Designing a nanobody against a bacterial DUF433 protein

The target was a bacterial DUF433 domain-containing protein: MVIPEELKEVLAAQPEIISGAVRFKGTRVPVQALLDTLGHGLPVSDFLEGFPDVTAEQALAVVQWQQNVARQTFGLELVA

The starting nanobody, numbered sequentially along its chain: QVQLVESGGGLVQAGGSLRLSCAASGSISDFFKVGWYRQAPGKERELVAAILIRRGKTYYADSVKGRFTISRDNAKNTVYLQMNSLKPEDTAVYYCAALRRGTGDSYWGQGTQVTVSS

Co-folded model of the target and the binder:
């Protein structure tokens, strides 16, 4: 399992924790919980309400990384 | 440990209806989300519907929109899947799964068979 360099300060994976699932560092909350919430069309704020041990900074880092990858894939510039 | 038990499956003719129940051994208010998944023979497990327990917001796969309705009854600690206008393609084992608030622990039921005959 490879955690992007940009996310190594906010995510972790260890074999003994949730069978090595990628989780928010310092919690047992898998990153999939955020991704599934967003994939169902629900805002980050709904996720954060349900998982208070995850900080907004951690969740938004994942969201920002997703946005950056998508922009780079499409050859798009950053929006101010 | 929370246990989830599905019920309500069975054999039904195409066009018929079934209501599946997912009964939790504890309070469902402790869950962030409950979803129904299905797996047909030779296919991957797919999400059918989900509900955020606190907010009541719902999600449906395109293949079931307009035919299936997910709901919850907090007093009975149960989540339902009402399946109308059933098609042979809906034949599968249906599982409920829950994601616990705070910890993100997940729980799965053992499944209930739904068979839709033509």
């Amino acid at each position: 399992m490879v955690i992007p360099e940009e996310l190594k300060e906010v995510l972790a994976a260890q074999p003994e924790i949730i069978s090595g699932a990628v989780r928010f560092k310092g919690t047992r909350v898998p990153v999939q919980a955020l991704l599934d919430t967003l994939g169902h069309g629900l805002p980050v704020s709904d996720f954060l309400e349900g998982f208070p041990d995850v900080t907004a900074e951690q969740a938004l880092a994942v969201v920002q990384w997703q946005q950056n990858v998508a922009r780079q894939t499409f050859g798009l510039e950053l929006v101010a | 440990q929370v246990q989830l038990v599905e019920s309500g499956g069975g054999l039904v003719q195409a066009g018929g209806s079934l209501r599946l129940s997912c009964a939790a051994s504890g309070s469902i208010s402790d869950f962030f989300k409950v979803g129904w998944y299905r797996q047909a023979p030779g296919k991957e497990r797919e999400l059918v519907a989900a509900i955020l327990i606190r907010r009541g917001k719902t999600y449906y796969a395109d293949s079931v929109k307009g035919r299936f309705t997910i709901s919850r009854d907090n007093a009975k600690n149960t989540v339902y899947l009402q399946m109308n206008s059933l098609k042979p393609e809906d034949t599968a084992v249906y599982y409920c799964a829950a994601l616990r608030r705070g910890t993100g622990d997940s729980y799965w039921g053992q499944g209930t068979q739904v068979t839709v005959s033509s």

All structures and binding outcomes here were computed, and none was measured.

The first variant, Arg54Tyr in the binder's CDR2, was predicted to be very harmful. Arg54 had formed a salt bridge with the target's Glu49, which neutral tyrosine cannot do. No reliable pose emerged, so it was unclear whether the lost charge or the new ring mattered more. The starting design remained the template.

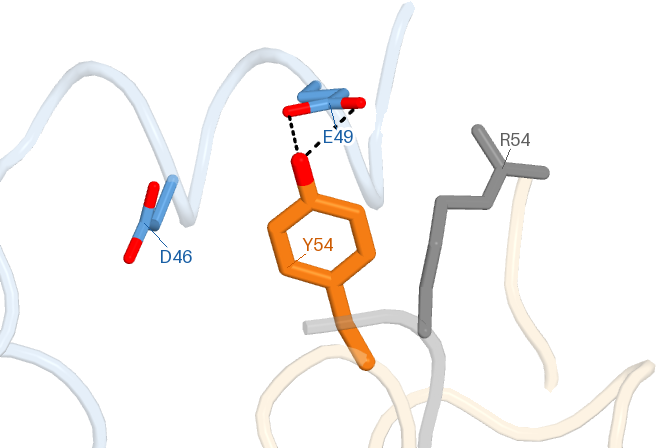
Arg54Tyr near the target's Asp46 and Glu49, with the old side chain gray, the new one orange and target residues blue. Each close-up shows one of several predicted models, with close polar atoms joined by dashes; the discussion ignores those that don't recur across predictions.

Gly104Arg, in CDR3, was predicted to do serious harm. The glycine had only brushed the target's Pro30 and Phe51, and the variant could not be placed with confidence. Glycine may have provided clearance or a backbone shape that arginine could not.

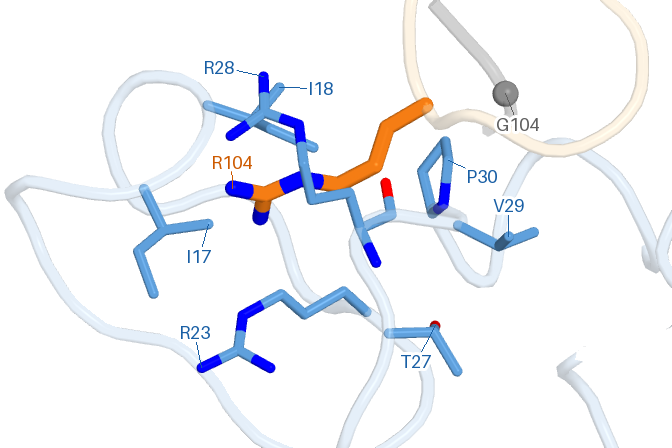
Gly104Arg overlaid on the template's pose, near target residues including Arg23, Arg28, Val29 and Pro30.

Gly104Leu was also predicted to be very harmful. It too lacked a dependable pose. Since leucine is uncharged, the trouble beside the target's Pro30 and Phe51 probably lay in having a sizeable side chain at all.

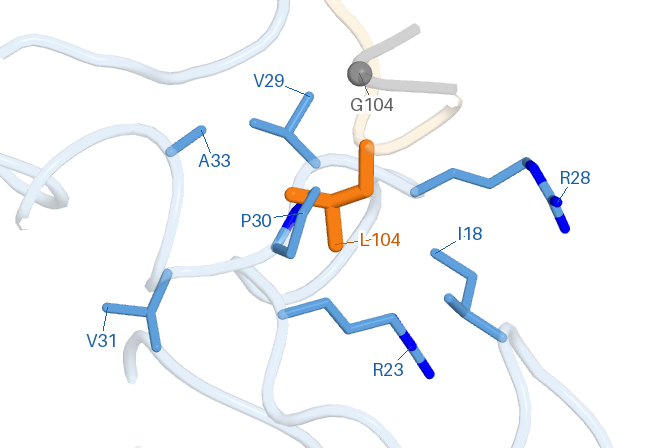
Gly104Leu overlaid on the template's pose, near target residues including Arg28, Val29, Pro30 and Ala33.

Leu99Val, also in CDR3, came out as harmless in the prediction. Leucine had packed against the target's Ala33 and Phe51, whereas the shorter valine only grazed Phe51. The binder's Lys33 gained a hydrogen bond to the target's His40, perhaps offsetting the loss. With no net gain, the template kept leucine.

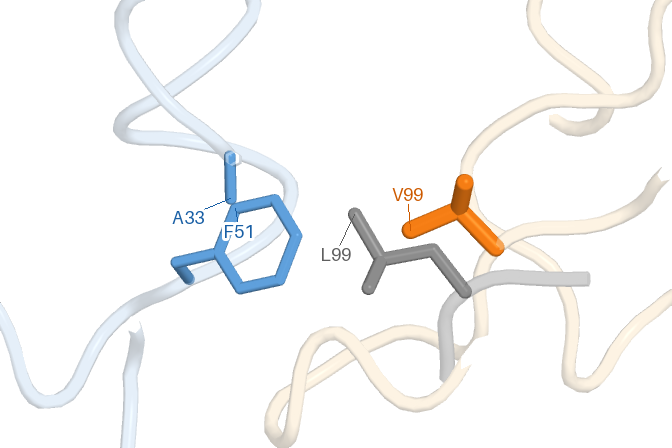
Leu99Val beside the target's Ala33 and Phe51.

Lys57Arg + Arg100Ser + Arg101Glu was predicted to be severely harmful. In the template, Lys57 lay against the target's Leu42 and paired with Asp46, Arg100 skimmed Phe51, and Arg101 held Glu49 through a salt bridge and a hydrogen bond to its backbone. The variant had no convincing pose. Putting glutamate opposite Glu49 was a plausible cause, though no substitution was tested separately.

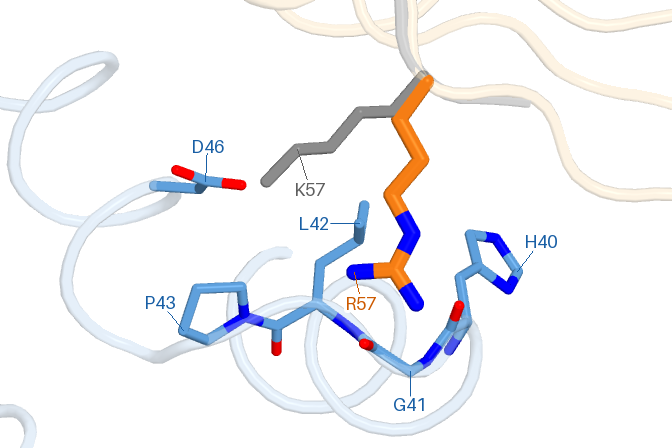
Lys57Arg overlaid on the template's pose, near target residues including His40, Leu42 and Asp46.

Leu52Ile, in CDR2, was predicted to be helpful and became the template. Both side chains packed against the target's Leu42, a natural partner for an aliphatic residue, while the binder's Lys57 lost its salt bridge to Asp46. These contacts did not explain the gain.

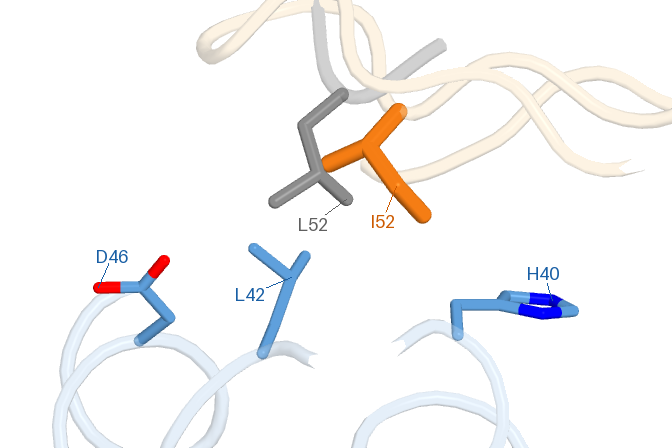
Leu52Ile with the target's His40, Leu42 and Asp46.

The prediction for Phe32Tyr + Tyr59Ala was helpful too, and both were carried forward. In CDR1, Tyr32 kept the ring's packing against the target's Phe47, Gly50 and Phe51 and added a hydrogen bond to Thr37. In CDR2, Ala59 still touched the target's His40, and the binder's Ile52 and Lys57 now packed there as well. The hydroxyl may have anchored the ring while alanine made room, but their contributions could not be separated.

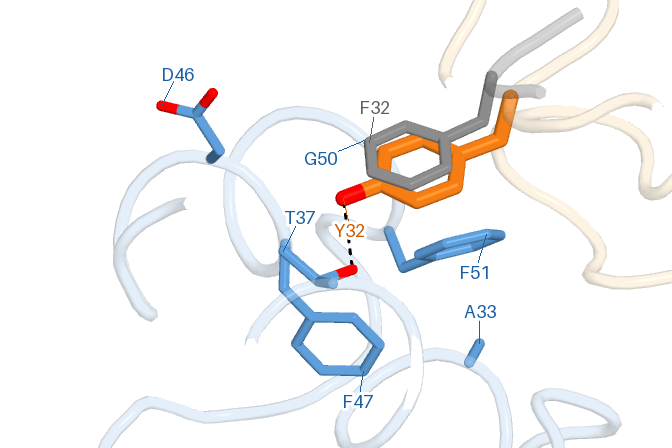
Phe32Tyr among target residues including Thr37, Phe47, Gly50 and Phe51.

Arg55Trp, in CDR2, was predicted to cause substantial harm. Like arginine, tryptophan packed against the target's Leu42 and Asp46, but it offered Asp46 a hydrogen bond in place of a salt bridge. That suggested that positive charge was valuable beside this acidic helix.

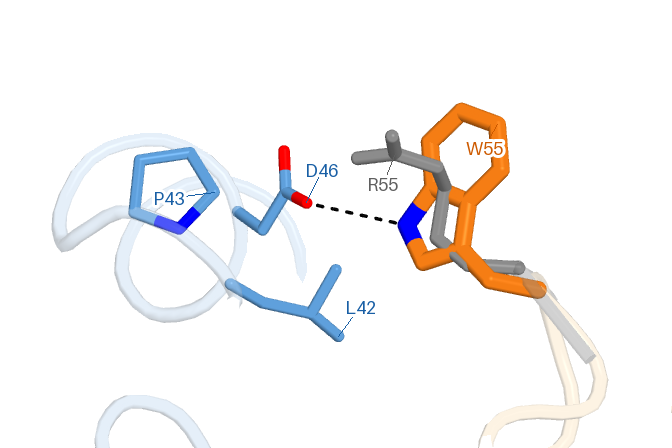
Arg55Trp next to the target's Leu42, Pro43 and Asp46.

Arg54Tyr + Gly102Ile was very harmful by the computed estimate. Tyr54 gave up arginine's packing and salt bridge with the target's Glu49, leaving only a glancing contact. In CDR3, Ile102 kept the backbone hydrogen bond to the target's Gly50 and added packing on Pro52. Arg54Tyr had already fared badly alone, so isoleucine could not be blamed with certainty.

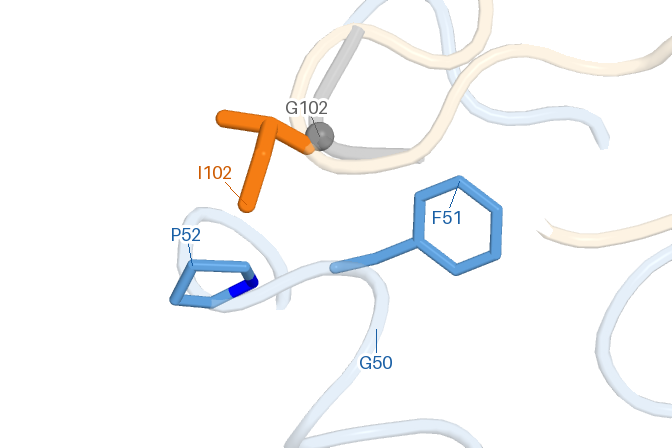
Gly102Ile beside the target's Gly50, Phe51 and Pro52.

Thr103Leu + Gly104Asp was predicted to be highly harmful. Both original CDR3 residues had lightly touched the target's Arg28 and Val29, with Gly104 also near Pro30 and Phe51. Aspartate might have seemed a good partner for Arg28, but no trustworthy pose resulted. The earlier variants made the loss of glycine the likelier cause.

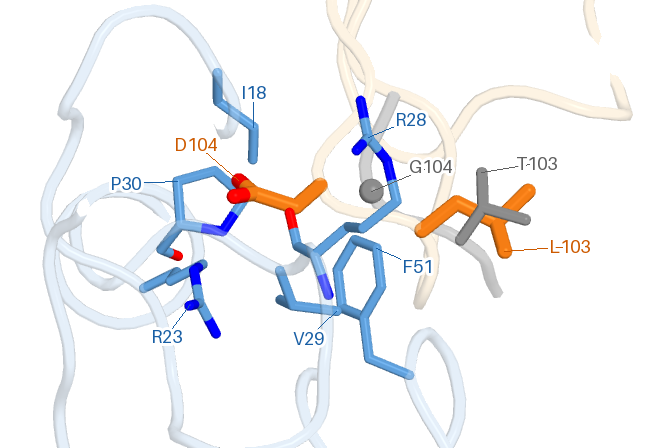
Thr103Leu + Gly104Asp overlaid on the template's pose, near target residues including Arg28, Val29, Pro30 and Phe51.

Thr58Arg, in CDR2, was predicted to be harmless but brought no clear benefit, and was not kept. Either residue made only marginal contact with the target's His40, consistent with a position at the edge of the interface.

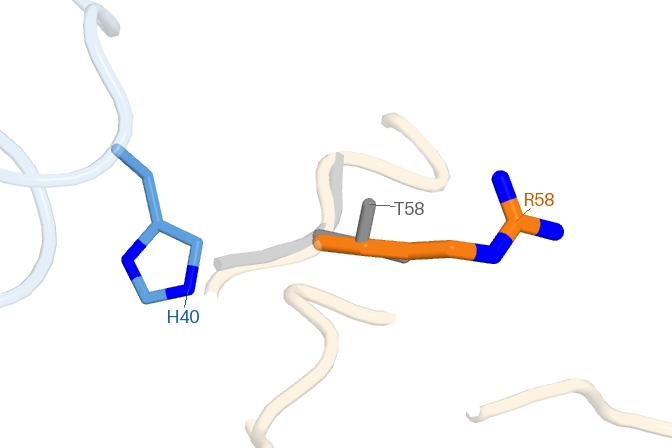
Thr58Arg near the target's His40.

Lys57His + Gly102Ser + Thr103Leu was predicted to help and became the new template. Lys57 had packed on the target's His40 and Leu42, whereas His57 lay against Asp46 and hydrogen-bonded to it. Ser102 preserved the backbone bond to the target's Gly50, and Leu103 only brushed Arg28.

Elsewhere, the binder's Tyr32 gained packing on Asp46 and a hydrogen bond to the Phe47 backbone, and its Lys33 traded a salt bridge with Asp36 for a hydrogen bond to His40. Ile52 left the target's His40, and Arg54 lost its salt bridge to Glu49, so that bridge was apparently dispensable. The new hydrogen bonds may have outweighed the losses, but no single substitution could be credited.

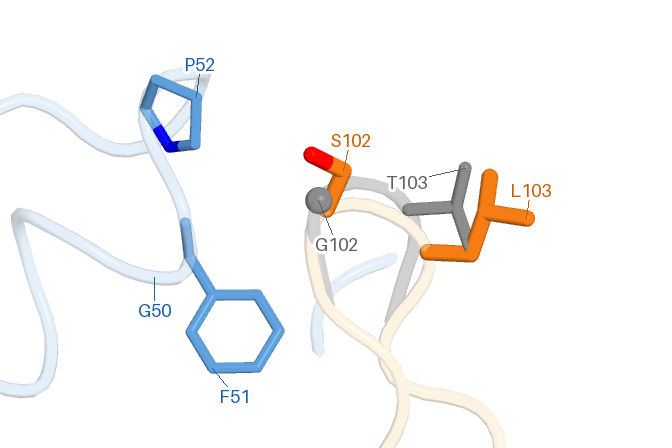
Gly102Ser + Thr103Leu with the target's Gly50, Phe51 and Pro52.

Gly104Arg, made on this template, was again predicted to be very harmful. Glycine still sat lightly against the target's Pro30 and Phe51, and arginine again left the pose unresolved. Changing the two preceding residues had apparently not relaxed the need for glycine.

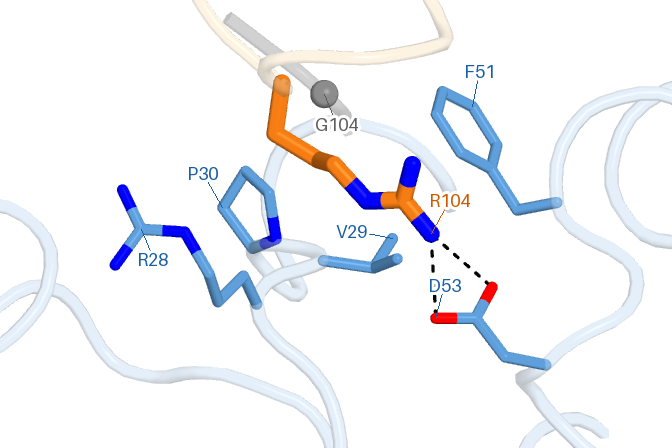
Gly104Arg near target residues including Arg28, Val29, Pro30 and Phe51.

Heavy harm was predicted for Arg54Gln + Arg55Phe + Arg101Lys. Arg54 had by now only grazed the target's Glu49. Arg55, however, had a salt bridge to Asp46, a hydrogen bond to the Ser45 backbone and packing on Asp46 and Glu49, while Arg101 still gripped Glu49. No credible pose was found. Removing two positive charges beside these acids was a likely cause, and lysine may also have been a poor stand-in for Arg101.

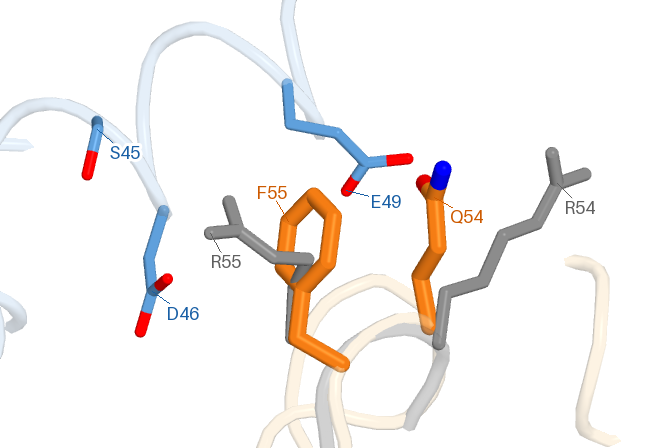
Arg54Gln + Arg55Phe overlaid on the template's pose, near the target's Ser45, Asp46 and Glu49.

Ser102Trp + Leu103Tyr was expected from the computation to be very harmful. Ser102 had bonded to the target's Gly50 through its backbone, and Leu103 had scarcely reached Arg28. The variant could not be positioned reliably, perhaps because two adjacent aromatic side chains crowded or reshaped the loop.

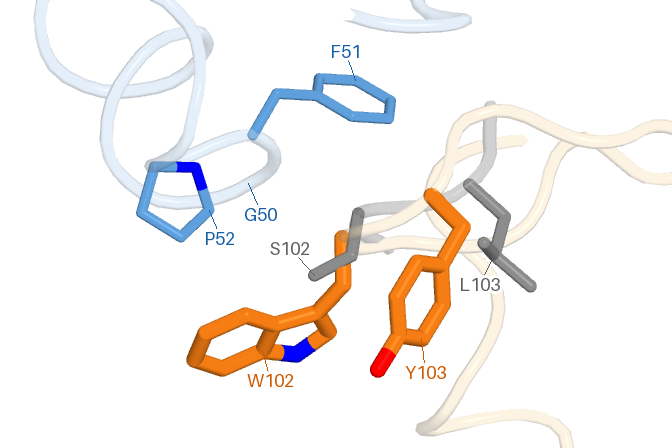
Ser102Trp + Leu103Tyr near the target's Gly50, Phe51 and Pro52.

Lys33Tyr + Ser102Leu was predicted to be strongly harmful. In CDR1, Tyr33 kept lysine's packing on the target's His40 but lost the hydrogen bond to it, instead bonding to and packing on Asp36. Leu102 retained the backbone bond to the target's Gly50 and reached Pro52, and the binder's Ala50 gained contact with His40. The contacts did not account for so large a drop, and neither substitution was isolated.

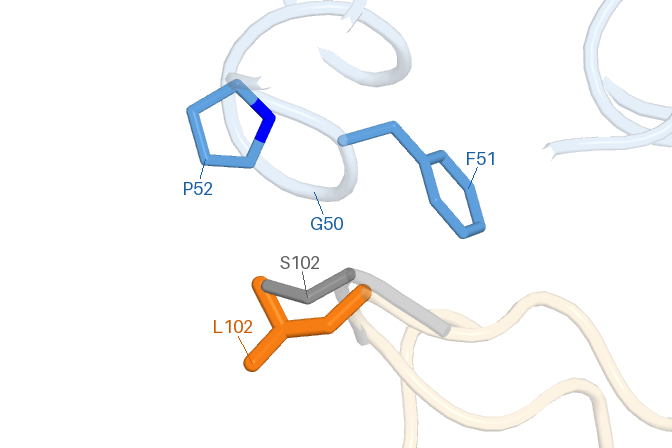
Ser102Leu beside the target's Gly50, Phe51 and Pro52.

The best design carried Phe32Tyr + Leu52Ile + Lys57His + Tyr59Ala + Gly102Ser + Thr103Leu. It was predicted to bind far better than the starting nanobody, with moderate confidence in the modelled interface.

Its sequence was: QVQLVESGGGLVQAGGSLRLSCAASGSISDFYKVGWYRQAPGKERELVAAIIIRRGHTAYADSVKGRFTISRDNAKNTVYLQMNSLKPEDTAVYYCAALRRSLGDSYWGQGTQVTVSS

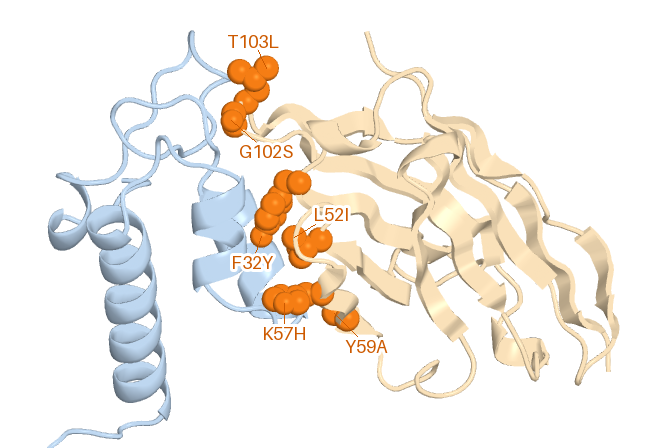
The final complex, with the target pale blue, the binder pale orange and side chains that differ from the start as orange spheres.

The predictions favored a binder that combined compact packing with polar partners for the target's Asp46 and Glu49. Arg55 and His57 met Asp46, and Arg101 held Glu49. Tyr32 set its ring against the target's Phe47, Gly50 and Phe51 and hydrogen-bonded to Thr37. The binder's Ile52 and Ala59 covered Leu42, while its Lys33, Ala59 and framework Leu47 surrounded His40. Leu99 rested on the target's Ala33 and Phe51, although valine was tolerated on the starting design.

In CDR3, the predictions favored glycine at 104 and a small residue at 102, whose backbone bonded to the target's Gly50. They argued against replacing Gly104 with arginine or leucine, and against aromatic residues at binder positions 54 and 55. Bulky side chains at 102, replacements for Arg101, aspartate at 104 and tyrosine at 33 also looked worth avoiding, though each was seen only alongside other substitutions.